The target is a PadR family transcriptional regulator from a Candidatus Parcubacteria bacterium.

Target sequence: MEPFERFKKLNTEGNLWIYLLSLGKETVNEEEVRQIIFERFGFLPGSFLLKRVIHRLKNQGYLQTQKYKGKSAFKTTEKGEKELEKMKNFCQELLQKI

Starting minibinder: SEEELRRKRIRKLAVKLDAAEGVLRQYGELSEDDKRFAYELSLENARKMAEIARGLGRERAAEEFRAIARSGKSLMEIARELAEVARRVLAAQ

Co-folded model of the target and the binder:
Amino acid sequence: MEPFERFKKLNTEGNLWIYLLSLGKETVNEEEVRQIIFERFGFLPGSFLLKRVIHRLKNQGYLQTQKYKGKSAFKTTEKGEKELEKMKNFCQELLQKI
Amino acid sequence: SEEELRRKRIRKLAVKLDAAEGVLRQYGELSEDDKRFAYELSLENARKMAEIARGLGRERAAEEFRAIARSGKSLMEIARELAEVARRVLAAQ
Repeated sequence: MEPFERFKKLNTEGNLWIYLLSLGKETVNEEEVRQIIFERFGFLPGSFLLKRVIHRLKNQGYLQTQKYKGKSAFKTTEKGEKELEKMKNFCQELLQKI
Repeated sequence: SEEELRRKRIRKLAVKLDAAEGVLRQYGELSEDDKRFAYELSLENARKMAEIARGLGRERAAEEFRAIARSGKSLMEIARELAEVARRVLAAQ
């Protein structure tokens, strides 16, 4: 695999938490999130991996469970927003140095 | 329309097939918590796949999905069986 192709894979599907925390700033319908990721970010995560990462983020306190019109949903917590800010700051510093 | 409903059911079944295949691919890296989650998800998906199959007029497949949900089999066996039945249903469409 070419180095850039590996970078993209590791930082799209391999780092789903980034996209989930970003989208969850507003309440997100879990049935729609896979399609929303595709439309907004241009990649289609595996269905099980997506559910697994959402589950883990809820357990760790970065996402919280919501209900919207009787459907499963989630929203990013304050802890999740802070974690996303750490990632953004890291990327800004990295881009300054390379 | 009835054709739009049929296509929606096919897409939903394909998503659940993708999930079952994901469990099989990722099994070796799953923690015990991941395995518990995957097991509960797979049982819920089996029940939903049964309803999708029934709506597509595939009564035998619907019963196979319900049997998988009741089977008490291992996670790997459940995921493999769900994928096999789902592939058969989708291939017939």

All structures and binding outcomes here are computer predictions, not measurements.

The first variant is D33->S, in the binder's second helix, where the aspartate hydrogen-bonds to the target's H55. The swap is predicted to be strongly deleterious. The binder settles into a different pose, and S33 finds no lasting partner. Serine can hydrogen-bond too, but it probably lacks the reach or the charge needed here. The starting design remains the incumbent.

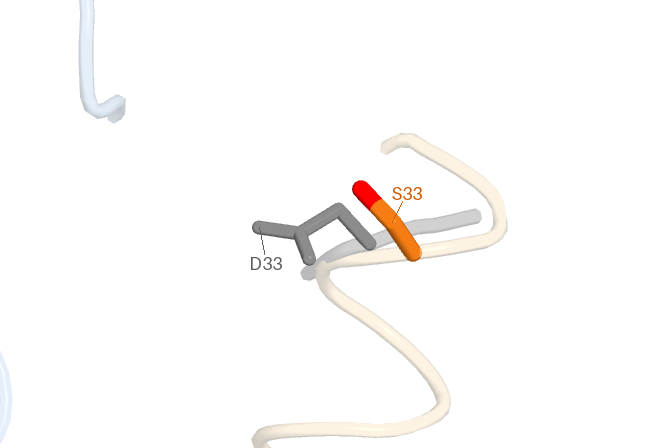
D33->S, with no target residue near enough to draw; in all close-ups the old side chain is gray, the new one orange and target residues blue. Dashes in these pictures mark polar contacts in a single prediction; only those that persist from model to model count as bonds in the text.

In the binder's first helix, E29->Y replaces a glutamate that forms a salt bridge with the target's R52. The prediction is strongly deleterious. The binder docks differently, with Y29 only grazing the target's M1 and K9. The charge pair with the arginine may be part of what fixes the original orientation.

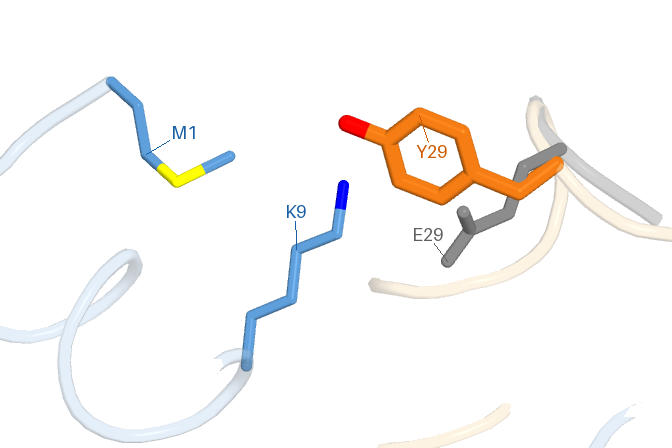
E29->Y, shown with target residues M1 and K9.

F37->L alters a second-helix residue that lies against the target's F48, K51, R52 and H55. This is predicted to be deleterious. The pose changes, and L37 meets the target's L44 instead. Leucine keeps the hydrophobicity, so the likely loss is the broad, flat ring, which can rest against both aromatic neighbors and the long stems of lysine and arginine.

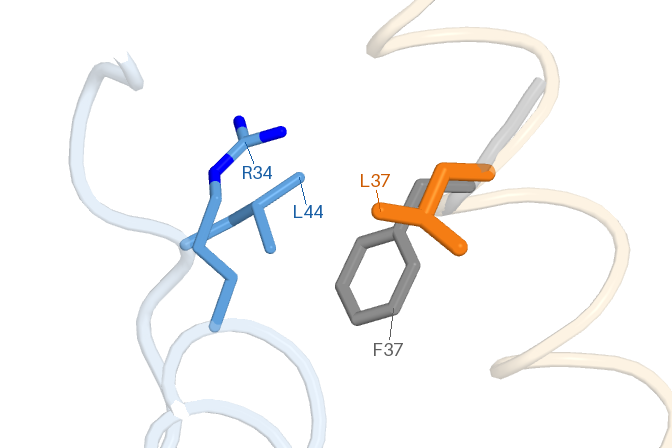
F37->L, shown with target residues R34 and L44.

Q26, in the binder's first helix, leans on the target's F48 and hydrogen-bonds to its R52. The swap Q26->I comes out as deleterious in the prediction. Isoleucine still touches F48, and the binder's A19 now packs against that ring too, but the bond to R52 is gone. Nonpolar contact apparently does not make up for the glutamine's amide.

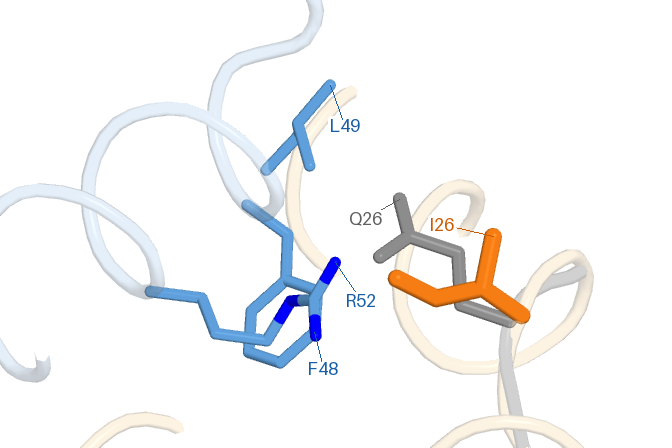
Q26->I, shown with target residues F48, L49 and R52.

F37->D puts a carboxylate in place of the ring that contacts the target's F48, K51, R52 and H55. A strongly deleterious effect is predicted. D37 does form a salt bridge, but with the target's R34 and in another pose. Despite the basic residues around it, the original site seems to need a packing surface more than a complementary charge.

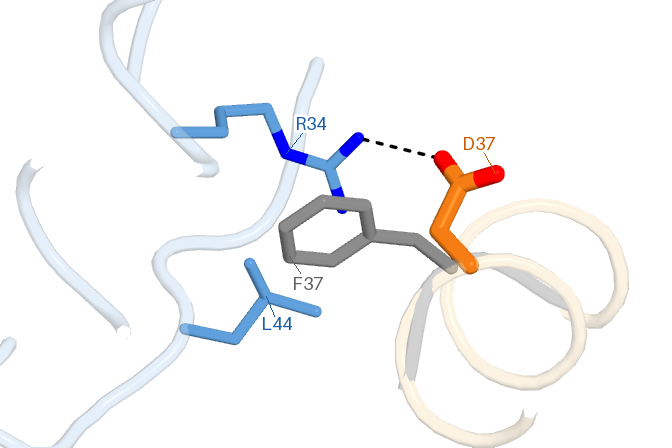
F37->D, shown with target residues R34 and L44.

The binder's V23, on the first helix, sits against the target's F48. Swapping it, V23->S, is predicted to be strongly deleterious. No reliable docking arrangement emerges, so there are no new contacts to read. A small hydroxyl side chain is presumably a poor substitute for valine's methyl groups beside an aromatic ring.

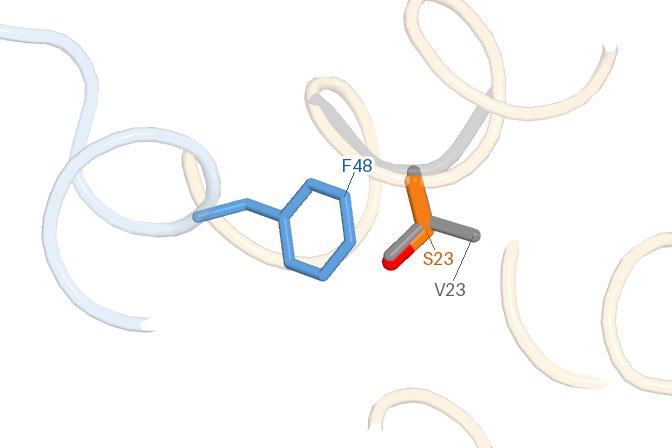
V23->S, overlaid on the incumbent's pose beside target residue F48.

F37->Y adds a hydroxyl to the binder ring that rests on the target's F48, K51, R52 and H55. The modelled effect is deleterious. The binder shifts, and Y37 lies against the target's R34 and L44. Aromaticity alone is evidently not enough; the original site may have no room or partner for a polar group at the ring's tip.

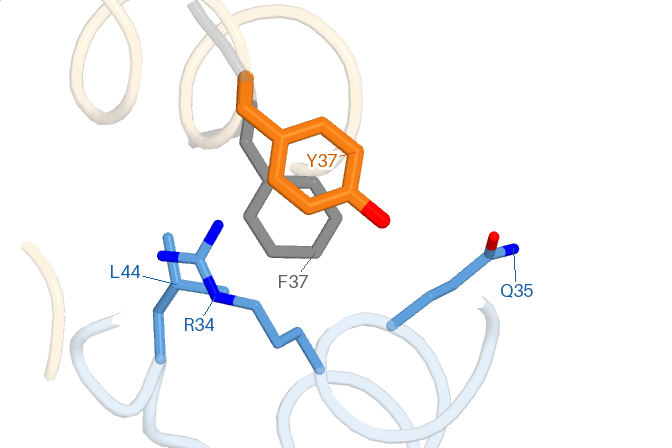
F37->Y, shown with target residues R34, Q35 and L44.

Farther along the binder's second helix, L41 contacts the target's F48 and K51. L41->M is predicted to be neutral. Methionine keeps both partners, as one might expect from a flexible, nonpolar side chain of similar volume. With nothing gained, the incumbent keeps its leucine.

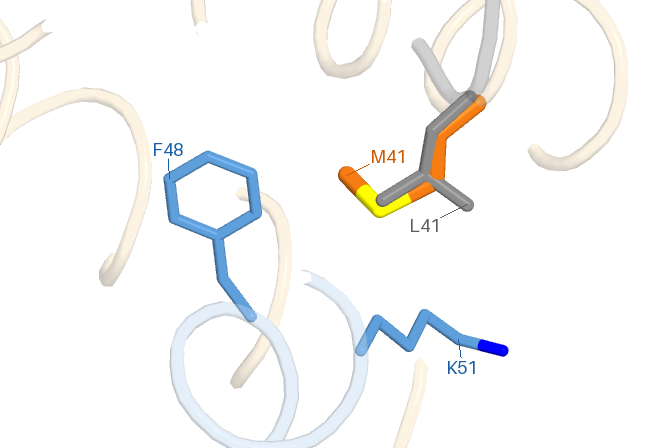
L41->M, shown with target residues F48 and K51.

With F37->N, a small amide replaces the phenyl ring facing the target's F48, K51, R52 and H55. The swap is predicted to be strongly deleterious, and the binder can no longer be placed with confidence. Asparagine is uncharged, which suggests that the trouble with aspartate was not only its charge: both give up the large nonpolar surface.

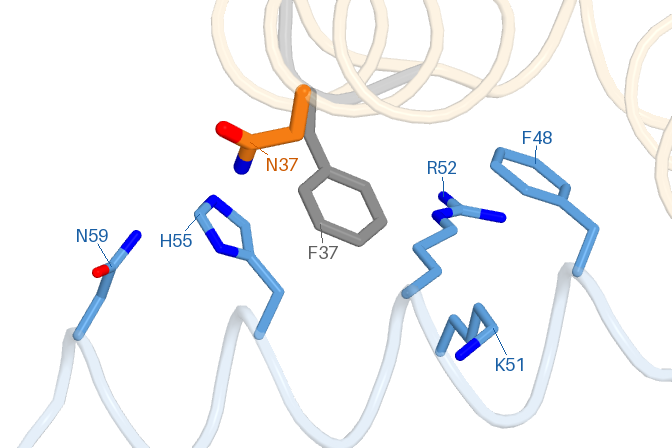
F37->N, overlaid on the incumbent's pose among target residues F48, K51, R52, H55 and N59.

D18, in the binder's first helix, forms a salt bridge with the target's R34, nestles against its S47, and hydrogen-bonds to that serine's side chain and backbone. For D18->S the prediction is deleterious. The pose changes, leaving S18 just brushing the target's G42. A lone hydroxyl probably cannot stand in for a carboxylate that serves both the arginine and the serine.

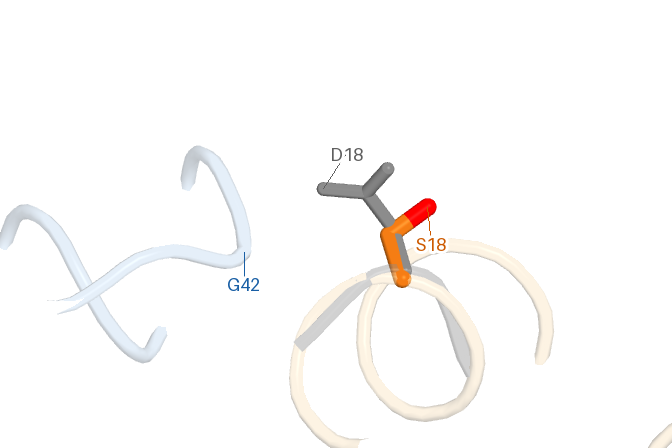
D18->S, shown with target residue G42.

F37->V places a short, branched side chain where the ring touches the target's F48, K51, R52 and H55. This variant is predicted to be strongly deleterious. As with leucine, the binder moves and the new residue meets the target's L44. The larger penalty fits valine's smaller surface, and perhaps its weaker preference for helices.

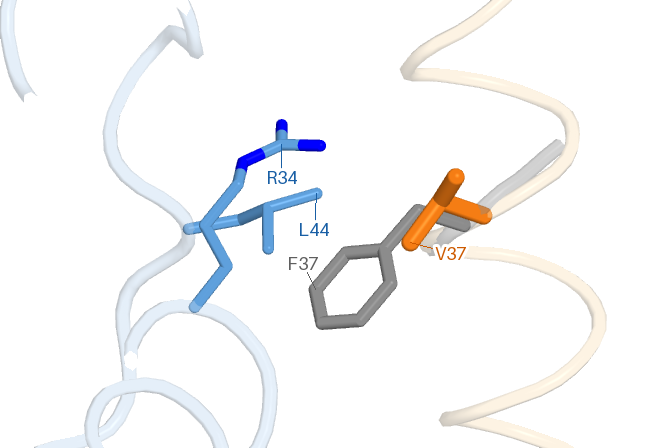
F37->V, shown with target residues R34 and L44.

The binder's A38, on the second helix, is in direct contact with the target's F48. A38->R is predicted to be strongly deleterious, and it yields no trustworthy model of the complex. Where a methyl group already reaches the target, arginine is likely too large, and it would also bring positive charge near the target's R52.

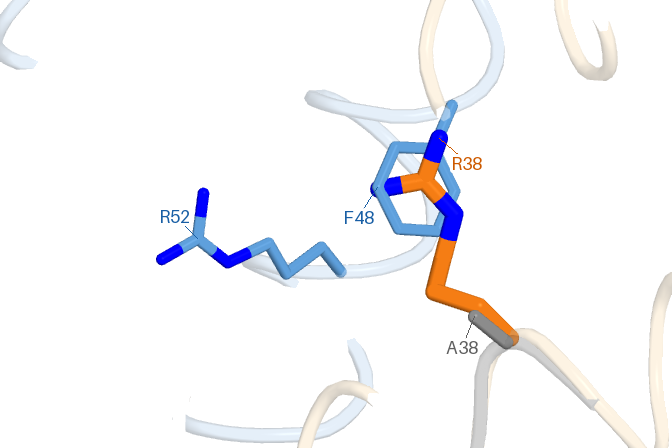
A38->R, overlaid on the incumbent's pose beside target residues F48 and R52.

D18->F trades the aspartate that engages the target's R34 and S47 for an aromatic ring. The computed outcome is strongly deleterious. F18 ends up against the target's G42 in a different pose. Both swaps at this position give up the carboxylate, and phenylalanine probably fares worse because it adds bulk and offers no side-chain hydrogen bonding.

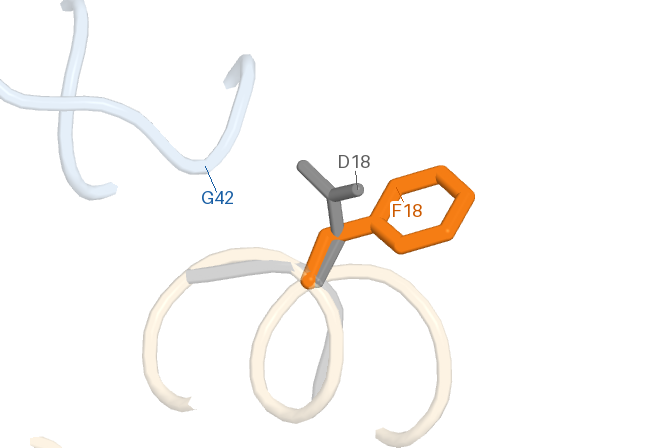
D18->F, shown with target residue G42.

Next door in the binder's first helix, A19 makes only glancing contact with the target's S47 and F48. A19->S is predicted to be beneficial. The serine touches the same residues just as lightly, so the contacts do not explain the gain. This variant becomes the incumbent, and S19 is carried forward.

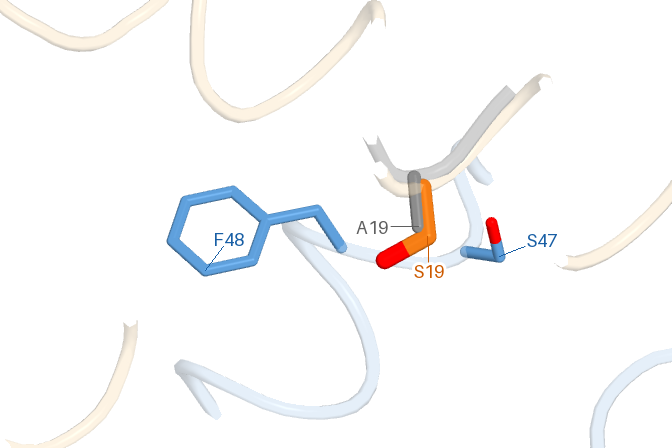
A19->S, shown with target residues S47 and F48.

On that background, L41->W enlarges the side chain lying against the target's F48 and K51. The prediction is deleterious relative to the new incumbent. W41 keeps both partners, and the binder's S19 gains a hydrogen bond to the target's S47, but the binder's F37 loses touch with F48. The bulky indole may disturb the packing of its neighbor one helical turn away.

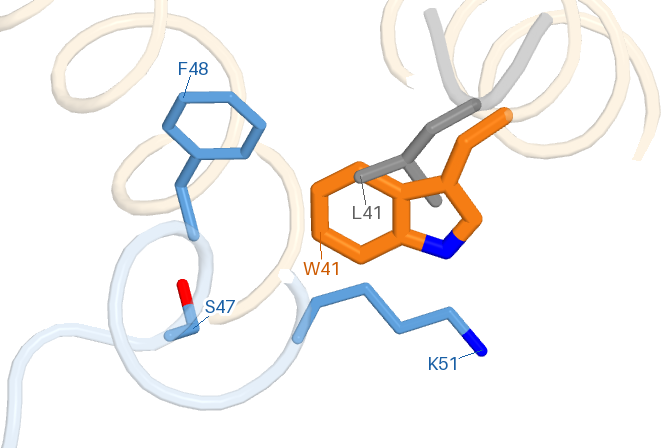
L41->W, shown with target residues S47, F48 and K51.

L41->E puts an acid at the same position, where leucine contacts the target's F48 and K51. It is predicted to be deleterious. E41 forms a salt bridge with K51 but gives up the packing against F48. Taken with methionine and tryptophan, this suggests that a medium-sized nonpolar side chain is worth more here than bulk or a charge pair.

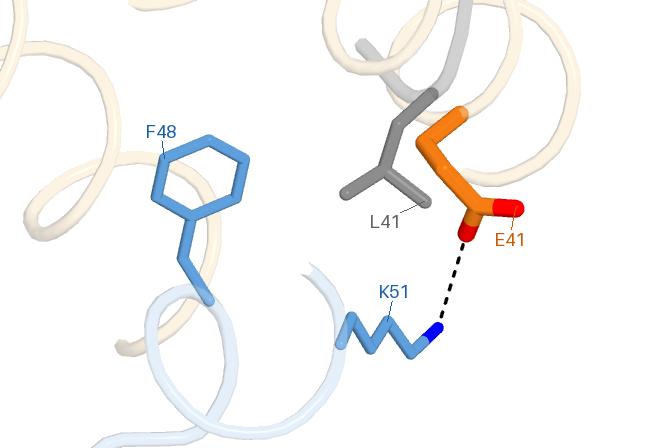
L41->E, shown with target residues F48 and K51.

Back in the first helix, E29->L replaces the glutamate paired with the target's R52. A deleterious effect is predicted. L29 makes no persistent contact with the target. Neither leucine nor tyrosine takes over the interaction with the arginine, which points to the negative charge as the useful feature.

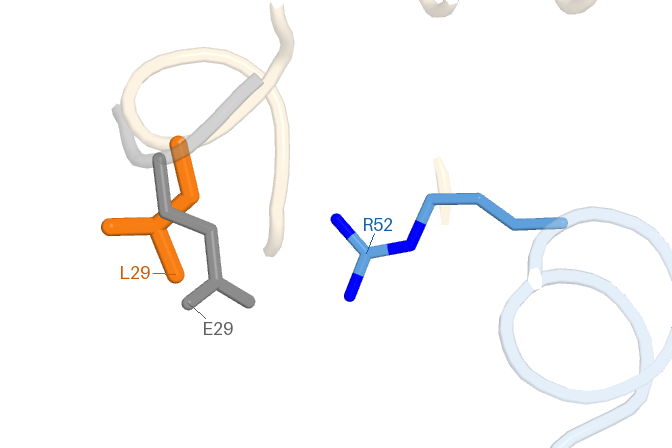
E29->L, shown with target residue R52.

F37->R substitutes a long, basic side chain for the ring set among the target's F48, K51, R52 and H55. The swap is predicted to be strongly deleterious, and the binder's placement becomes uncertain. Besides removing the phenyl ring, it would set a positive charge beside the target's lysine and arginine, which likely repel it.

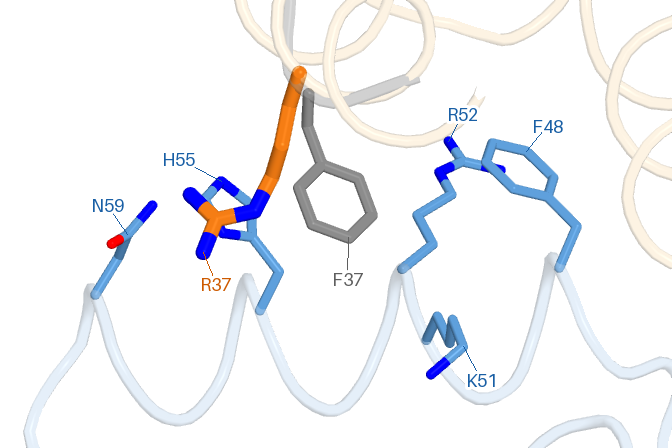
F37->R, overlaid on the incumbent's pose among target residues F48, K51, R52, H55 and N59.

D34, in the binder's second helix, rests against the target's R52 and forms a salt bridge with it. D34->E is predicted to be beneficial. The glutamate keeps these interactions and adds a salt bridge to the target's R56, plausibly because the extra methylene extends its reach. The binder's E29 also gains a backbone hydrogen bond with R52, and its D33 a hydrogen bond to the target's N59. This variant becomes the incumbent.

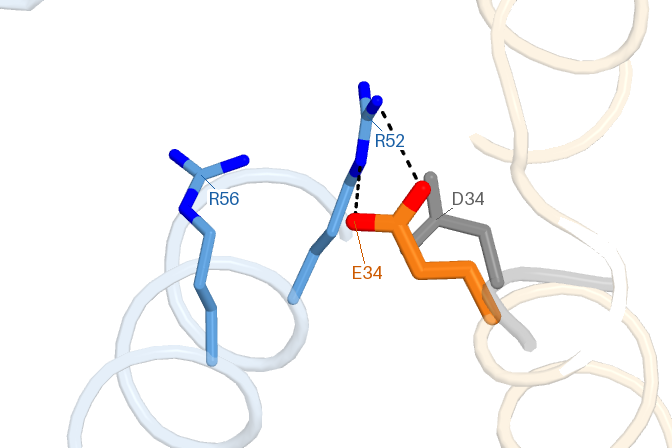
D34->E, shown with target residues R52 and R56.

The best design overall carries A19->S and D34->E. It is predicted to bind far better than the starting design, and its interface is modelled with confidence.

Final minibinder: SEEELRRKRIRKLAVKLDSAEGVLRQYGELSEDEKRFAYELSLENARKMAEIARGLGRERAAEEFRAIARSGKSLMEIARELAEVARRVLAAQ

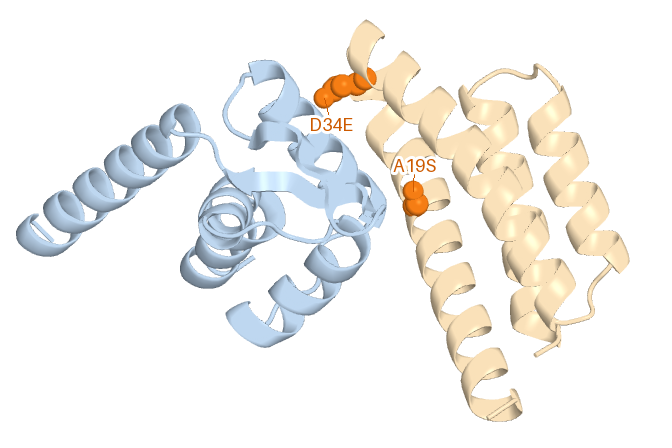
The whole final complex, with the target pale blue, the binder pale orange and the side chains changed by A19->S and D34->E as orange spheres.

Against this target, the predictions favor a binder that surrounds the target's F48 with close-fitting, mostly nonpolar side chains and meets the nearby arginines with acids. On the binder, V23, Q26, L30, A38 and L41 cover F48. Position 23 prefers valine to serine, position 38 likely needs to stay small, and position 41 takes leucine or methionine. L30 is never varied, so its role rests on the structure alone. Position 37 favors phenylalanine over every alternative tried, although in the final model its packing is confined to the target's K51 and H55.

Around that core, the predictions favor a carboxylate at binder position 18 for the target's R34 and S47, with serine beside it at 19. The target's R52 is best served by the binder's Q26, E29 and E34, the last long enough to reach R56 as well, while the binder's D33 hydrogen-bonds to the target's H55 and N59. The things to avoid are stripping these polar groups, crowding F48, putting positive charge against this basic surface, and trading nonpolar packing for a salt bridge.